Q: What chemical problem does this site on Ribonuclease J 2, from an Erysipelothrix species, pose?

A: It is largely β-strand, with greasy side chains among charged ones. A minibinder has to cover nonpolar surface without stranding polar groups away from water. Every structure and outcome here is a model's prediction, untested by experiment.

Q: The target sequence is: MIDGNDNSDISSFVLKDREVLSKDGAIIVGIIINFNTKEVIGGPDVQSRGLIYLKDADYIVKEVGNILEETIKEAVNEKRFENMAVRMEAKERITRYLLKETGKRPMILPTIVEVNIND

The starting binder is: SSYSPEVNREIFEEQAEELAAYLAEQPEDVIIDVEIRVGGRTYYFEQRGGRPPEAVLEALRQAIANN

A model of the two together, with the target as the first chain:
């Protein structure tokens, strides 16, 4: 049984009957972009749950964020940005990176917040 | 994979403080529409700029909790 006993606000009730946390933990990686231009306005932010093996590995945490940002920029440059598709691509890339770097398969939870500014 | 609505809201809340700070920095005459897609759900939030970050954060949290 995996508990959400890490340092975040994800409540313990959401972890009872789910595979949200694998035995290798979970990574929440998020970014905020402008809806029209797709430029980054906040983040990337990386939060982890049950990942003691990343406690002192700042370069890995930074690279997870970089992968999400790069995946977004690539899709925008190729005029193929679609929120769900990009999140799924980033999830696959981050999963592969972490497996290679750590031998672990944490759950990856990417988010992309789009802010629509009317002016 | 899909997550429950409650998990989606909690994941979004990890972003909420930064989003609120960004929205608070926008000019008063800007209408800000937020469309958030998490785990197959879409959340909407509309706000004028120029409000204090804490007020924006509370309004954002209430909009998410009501959906």
């Amino acid at each position: 049984m995996i508990d959400g006993n890490d340092n975040s606000d994800i409540s313990s009730f959401v972890l009872k009957d789910r595979e949200v946390l694998s035995k290798d933990g979970a990574i929440i990686v998020g970014i905020i972009i402008n809806f029209n231009t797709k430029e980054v306005i906040g983040g990337p932010d990386v939060q982890s749950r049950g990942l003691i093996y990343l406690k002192d590995a700042d370069y890995i945490v930074k690279e997870v964020g970089n992968i999400l940002e790069e995946t977004i920029k690539e899709a925008v440059n190729e005029k193929r940005f679609e929120n769900m598709a990009v999140r799924m691509e980033a999830k696959e890339r981050i999963t592969r990176y972490l497996l290679k770097e750590t031998g672990k398969r944490p759950m990856i939870l990417p988010t992309i917040v789009e802010v629509n500014i009317n002016d | 994979s899909s997550y429950s609505p409650e998990v989606n809201r909690e994941i979004f809340e990890e972003q909420a403080e930064e989003l609120a700070a960004y929205l608070a920095e926008q000019p008063e005459d800007v209408i800000i529409d937020v469309e958030i897609r998490v785990g197959g759900r879409t959340y909407y939030f509309e706000q004028r700029g120029g409000r204090p970050p804490e007020a924006v954060l509370e309004a954002l949290r209430q909009a998410i909790a009501n959906n």

What does the first step, I11M in the binder's first helix, do?

A: Predicted affinity rises. The starting design has no reliable placement, whereas Met11 settles against the target's Ile28 and Arg49, perhaps because its flexible chain reaches further. This becomes the parent, the best design so far, on which the next step builds.

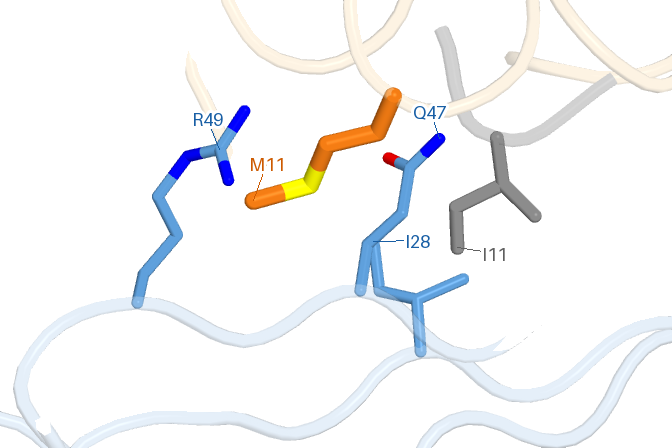
I11M near the target's Ile28, Gln47 and Arg49, with the old side chain gray, the new orange and target residues blue. Dashes in these pictures mark polar contacts in a single prediction; the text follows the consensus of the predictions, so the two can differ.

Q: What about E25L in that helix, with I31P in the first strand?

A: The calculation strongly disfavors them, and the parent stays. Glu25 has no lasting contact, Ile31 only grazes the target's Asp119, and the variant cannot be placed confidently. Proline may distort the strand, but the mutations are not separated.

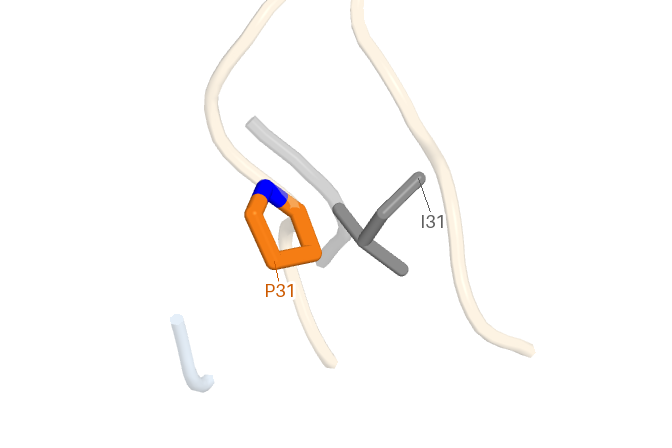
I31P overlaid on the parent's pose, with no target residue close enough to draw.

Q: And E35T with R37H, both in the first strand?

A: The pair is favored and carried forward. Glu35 and Arg37 both lie against the target's Phe35, and their backbones hydrogen-bond to its Asn116 and Glu114 respectively. After the change, Thr35 takes over the bond to Glu114, while His37 meets the target's Asn83 and Arg87. The binder shifts, suggesting a new strand register, and Met11 trades the target's Arg49 for Leu109.

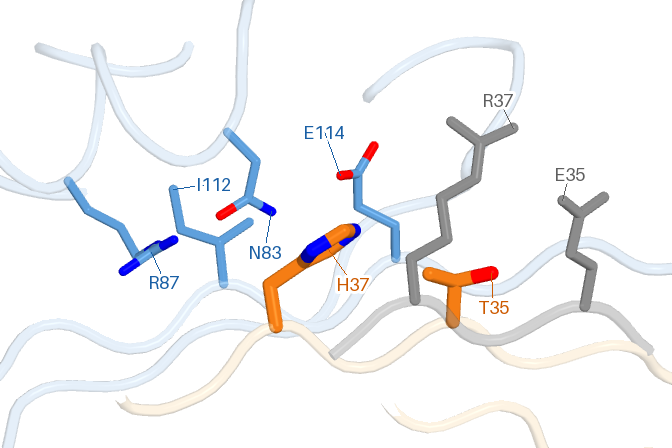
R37H and E35T with the target's Asn83, Arg87, Ile112 and Glu114.

Q: Next come E18L in the first helix and V34A in the first strand.

A: Predicted affinity rises sharply, giving a new parent. Glu18 hydrogen-bonds to the target's Gly43 backbone but sits near its Asp45, a like charge. Leu18 instead covers the target's Gly30 and Ile31, plausibly replacing repulsion with nonpolar contact. Val34 rests on the target's Val115, whereas Ala34 only brushes it and Glu114. The binder moves again, bringing Tyr3 and Val7 onto the target. Neither mutation can be credited alone.

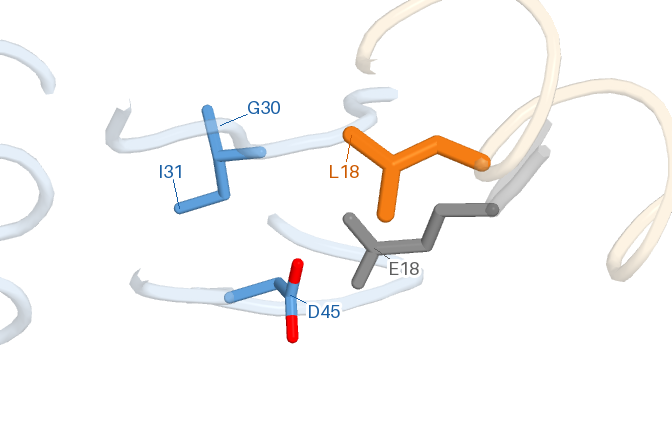
E18L with the target's Gly30, Ile31 and Asp45.

Q: How does Y3N, in the opening loop, fare with I32E in the first strand?

A: Predicted affinity falls steeply, so both are dropped. Tyr3 hydrogen-bonds to the target's Lys91 and lies across Met107 and Leu109; Asn3 hardly reaches Leu109. The binder's Ile32 covers the target's Val115 and Ile117, while Glu32 turns to Asn116 and Asn118. New backbone bonds apparently cannot repay the lost contacts.

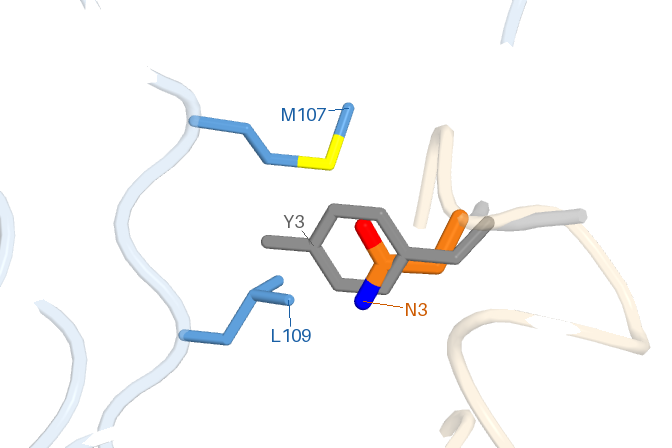
Y3N with the target's Met107 and Leu109.

Q: What if E25L is paired with V30Q, in the loop before the first strand?

A: The calculation disfavors this, and the parent stands. Position 25 has no steady contact either way, and Gln30, like Val30, only skims the target's Ile117, now also Asn118. The cost may be indirect: the binder's Ile31 loses its backbone bond to Asn118, and its Glu10 and Glu14 lose contacts with the target.

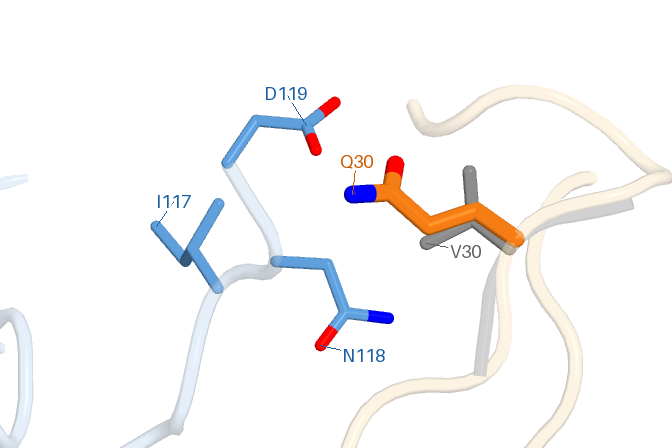
V30Q with the target's Ile117, Asn118 and Asp119.

Q: And V30Q with I31P?

A: There is a large fall in predicted affinity, so neither is kept. Gln30 leans on the target's Ile117 and hydrogen-bonds to Asp119, and Pro31 retains the backbone bond to Asn118, although the binder shifts. These contacts do not explain the fall. Both steps containing Pro31 fare very poorly, casting suspicion on proline without isolating it.

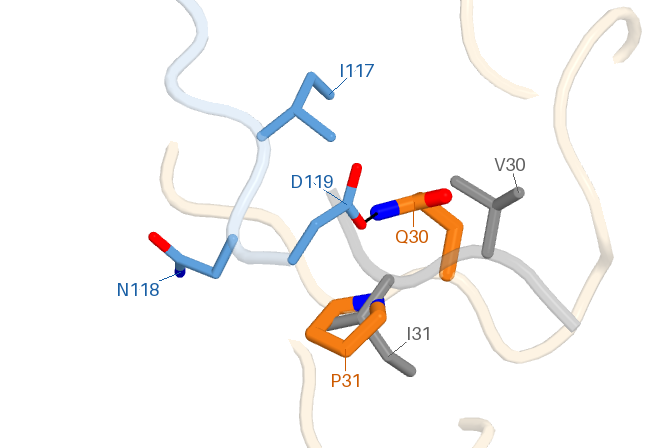
I31P and V30Q with the target's Ile117, Asn118 and Asp119.

Q: What does A34M do by itself?

A: It is heavily disfavored and discarded. Ala34 sits lightly beside the target's Glu114 and Val115; with methionine, no dependable pose emerges. There is probably little room here, between binder residues whose backbones pair with the target's strand.

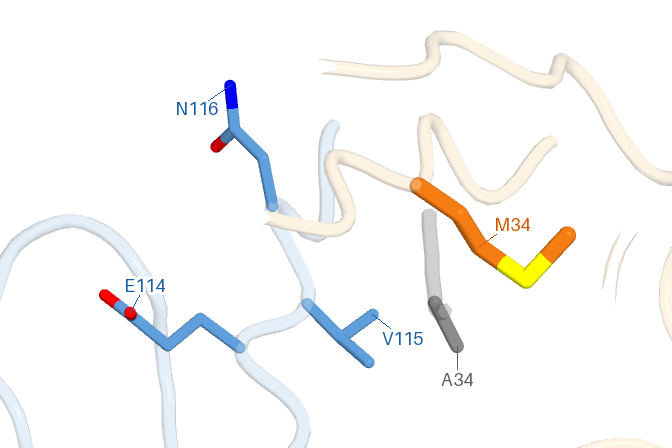
A34M with the target's Glu114, Val115 and Asn116.

Q: Now M11R, with E46I in the second strand?

A: Predicted affinity falls a long way, and the parent remains. Met11 nestles against the target's Leu109 and Thr111, while Glu46 just brushes Asn118. The variant has no convincing placement. Putting a charge on that largely nonpolar patch is the likelier cause, though E46I may contribute.

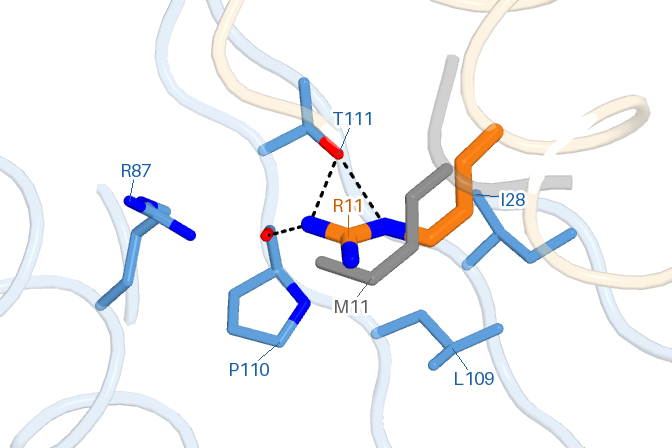
M11R with the target's Ile28, Arg87, Leu109, Pro110 and Thr111.

Q: What follows from Y22K, in the first helix, with E46D?

A: The calculation strongly disfavors the pair, which is set aside. Tyr22 fits among the target's Ile32, Ile41 and Val115, while position 46 is peripheral. The variant's position becomes uncertain, plausibly because lysine puts a charge where a broad ring covers greasy side chains.

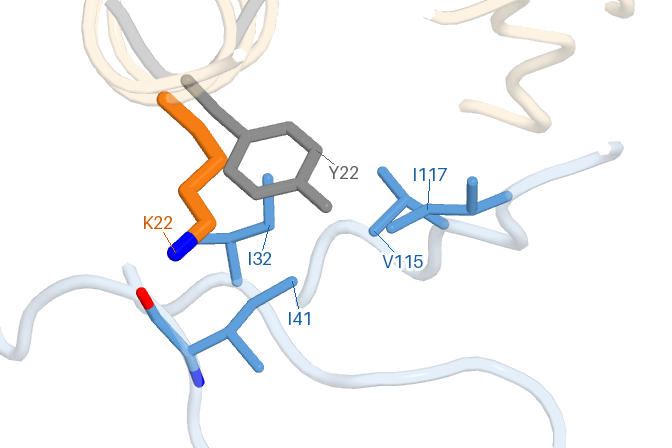
Y22K overlaid on the parent's pose, with the target's Ile32, Ile41, Val115 and Ile117.

Q: And V7F with M11I, both in the first helix?

A: Predicted affinity is about unchanged, so the parent is retained. Phe7 keeps Val7's contacts with the target's Met107 and Leu109 and adds Ala26. Ile11 touches the target's Leu109 and Thr111 as Met11 does, while His37 loses a hydrogen bond to the target's Asn83. In this pose, the patch seems to accept various hydrophobic shapes.

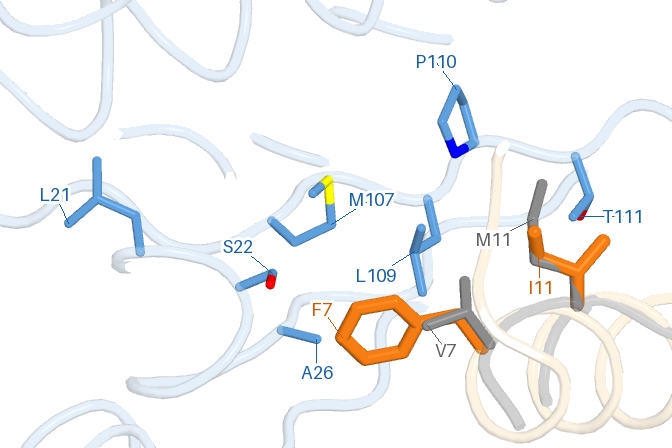
V7F and M11I with target residues including Ala26, Met107, Leu109 and Thr111.

Q: How does Y22W compare?

A: Predicted affinity holds roughly level, and Tyr22 stays. Trp22 preserves the ring's contacts, reaches the target's Ile117 and hydrogen-bonds to the backbone of its Ile41. However, the binder's Glu10 and Glu14 slip off the target's Ile28 and Gly30, which may cancel the gain.

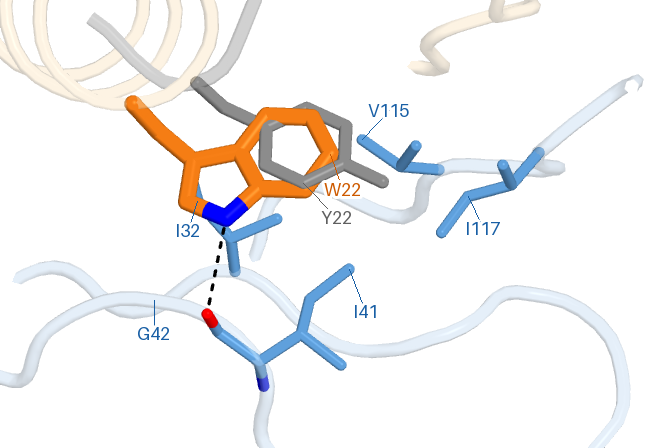
Y22W with the target's Ile32, Ile41, Gly42, Val115 and Ile117.

Q: What about Y22I, with E6M in the same helix?

A: Predicted affinity falls sharply, and both are rejected. Glu6 has no consistent contact to lose, but Tyr22 does, and the variant finds no reliable fit. With tryptophan tolerated, this suggests that position 22 needs a large ring rather than hydrophobicity alone, although E6M clouds the comparison.

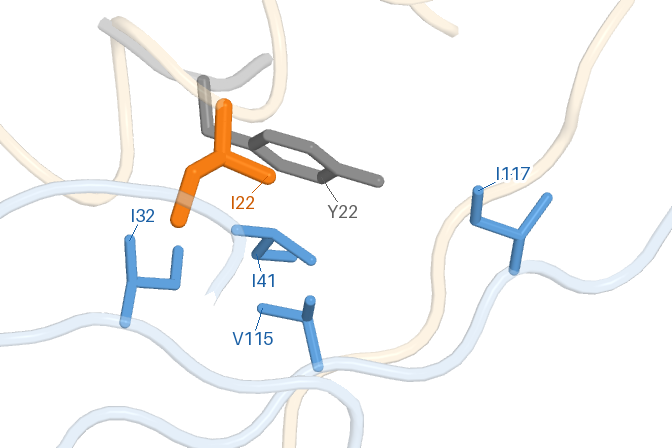
Y22I overlaid on the parent's pose, with the target's Ile32, Ile41, Val115 and Ile117.

Q: Then E14D, in the first helix, with A34E?

A: They are strongly disfavored, leaving the parent in place. Glu14 lies along the target's Ile28, Gly30 and Asp45, and the variant cannot be confidently positioned. Glu34 may crowd the strand as methionine seems to, while also bringing a like charge toward the target's Glu114.

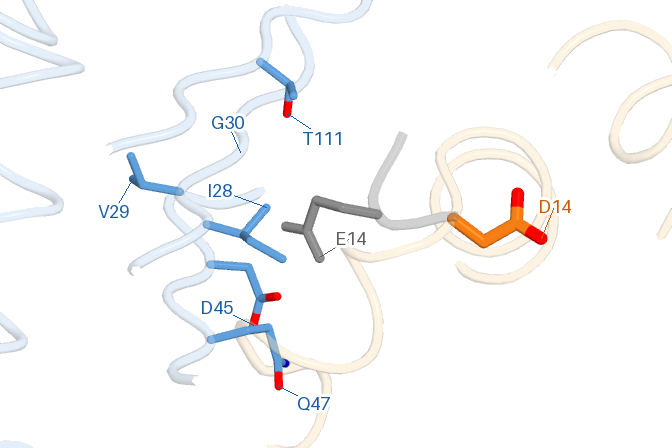
E14D overlaid on the parent's pose, with target residues including Ile28, Gly30 and Asp45.

Q: And E14D with V30M?

A: Predicted affinity falls, and neither is adopted. Met30 sits more firmly than valine on the target's Ile117, but the shorter Asp14 loses its packing against the target's Gly30 and Asp45 while remaining near that negative charge. The binder's Glu10 also leaves the target's Ile28. The milder outcome hints that A34E does much of the previous step's damage.

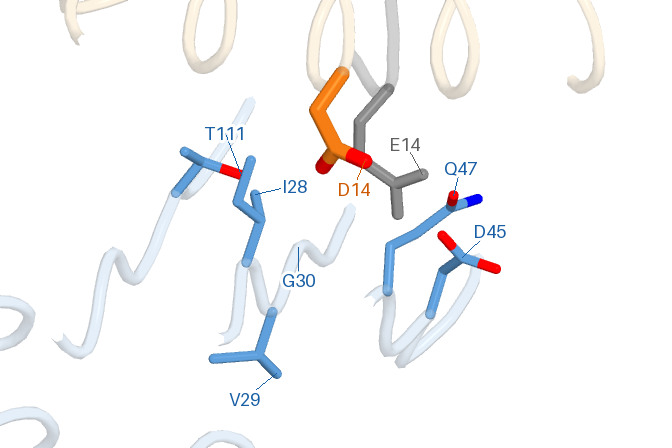
E14D with target residues including Ile28, Gly30 and Asp45.

Q: What do V30Y and H37D do?

A: The calculation disfavors them by a wide margin, so the parent is kept. Val30 only grazes the target's Ile117, while His37 touches and hydrogen-bonds to its Asn83. No trustworthy pose remains. Aspartate may be a poor substitute for the ring, or tyrosine too bulky for the loop.

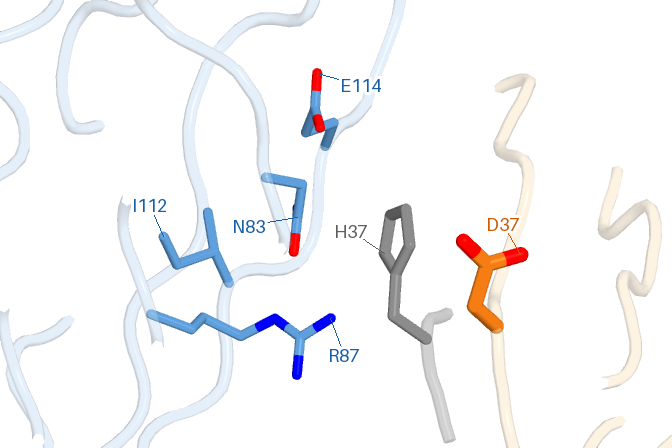
H37D overlaid on the parent's pose, with the target's Asn83, Arg87, Ile112 and Glu114.

Q: Which design is best overall?

A: The one carrying I11M, E35T, R37H, E18L and V34A. Its predicted affinity is far above the starting design's, and its interface is modelled with confidence.

Its sequence is: SSYSPEVNREMFEEQAELLAAYLAEQPEDVIIDATIHVGGRTYYFEQRGGRPPEAVLEALRQAIANN

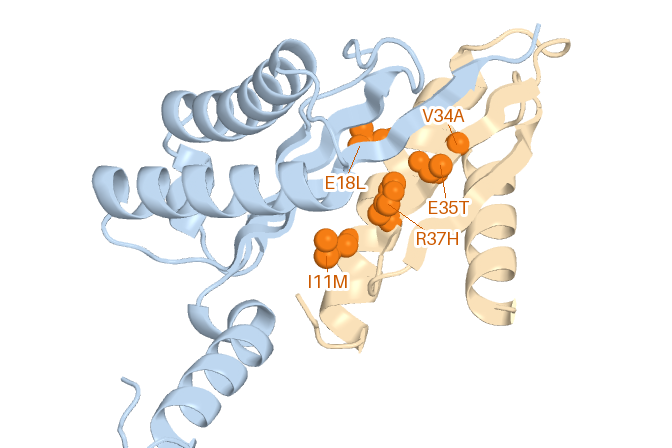
The final complex, with the target pale blue, the binder pale orange and side chains that differ from the start as orange spheres.

Q: So what does this target want from a binder?

A: The predictions favor a helix covering the nonpolar face, beside a strand paired with the target's own. Binder positions 7 and 11 suit hydrophobic side chains near the target's Leu109, with Tyr3 reaching Lys91. Leu18 covers the target's Gly30 and Ile31, and position 22 suits tyrosine or tryptophan against its Ile32, Ile41 and Val115. The binder's Glu10 forms a salt bridge with the target's Arg49, and glutamate seems preferable to aspartate at position 14.

Along the strand, the backbones of the binder's Ile31, Asp33 and Thr35 bond to the target's Asn118, Asn116 and Glu114. The calculation favors a hydrophobic residue at binder position 32, a small one at 34, and histidine at 37 beside the target's Asn83.

The clearest thing to avoid is bulk at position 34. Proline at 31, charges at 11, 18, 22 or 32, and larger residues at 30 also look unfavorable, though that evidence comes from paired mutations.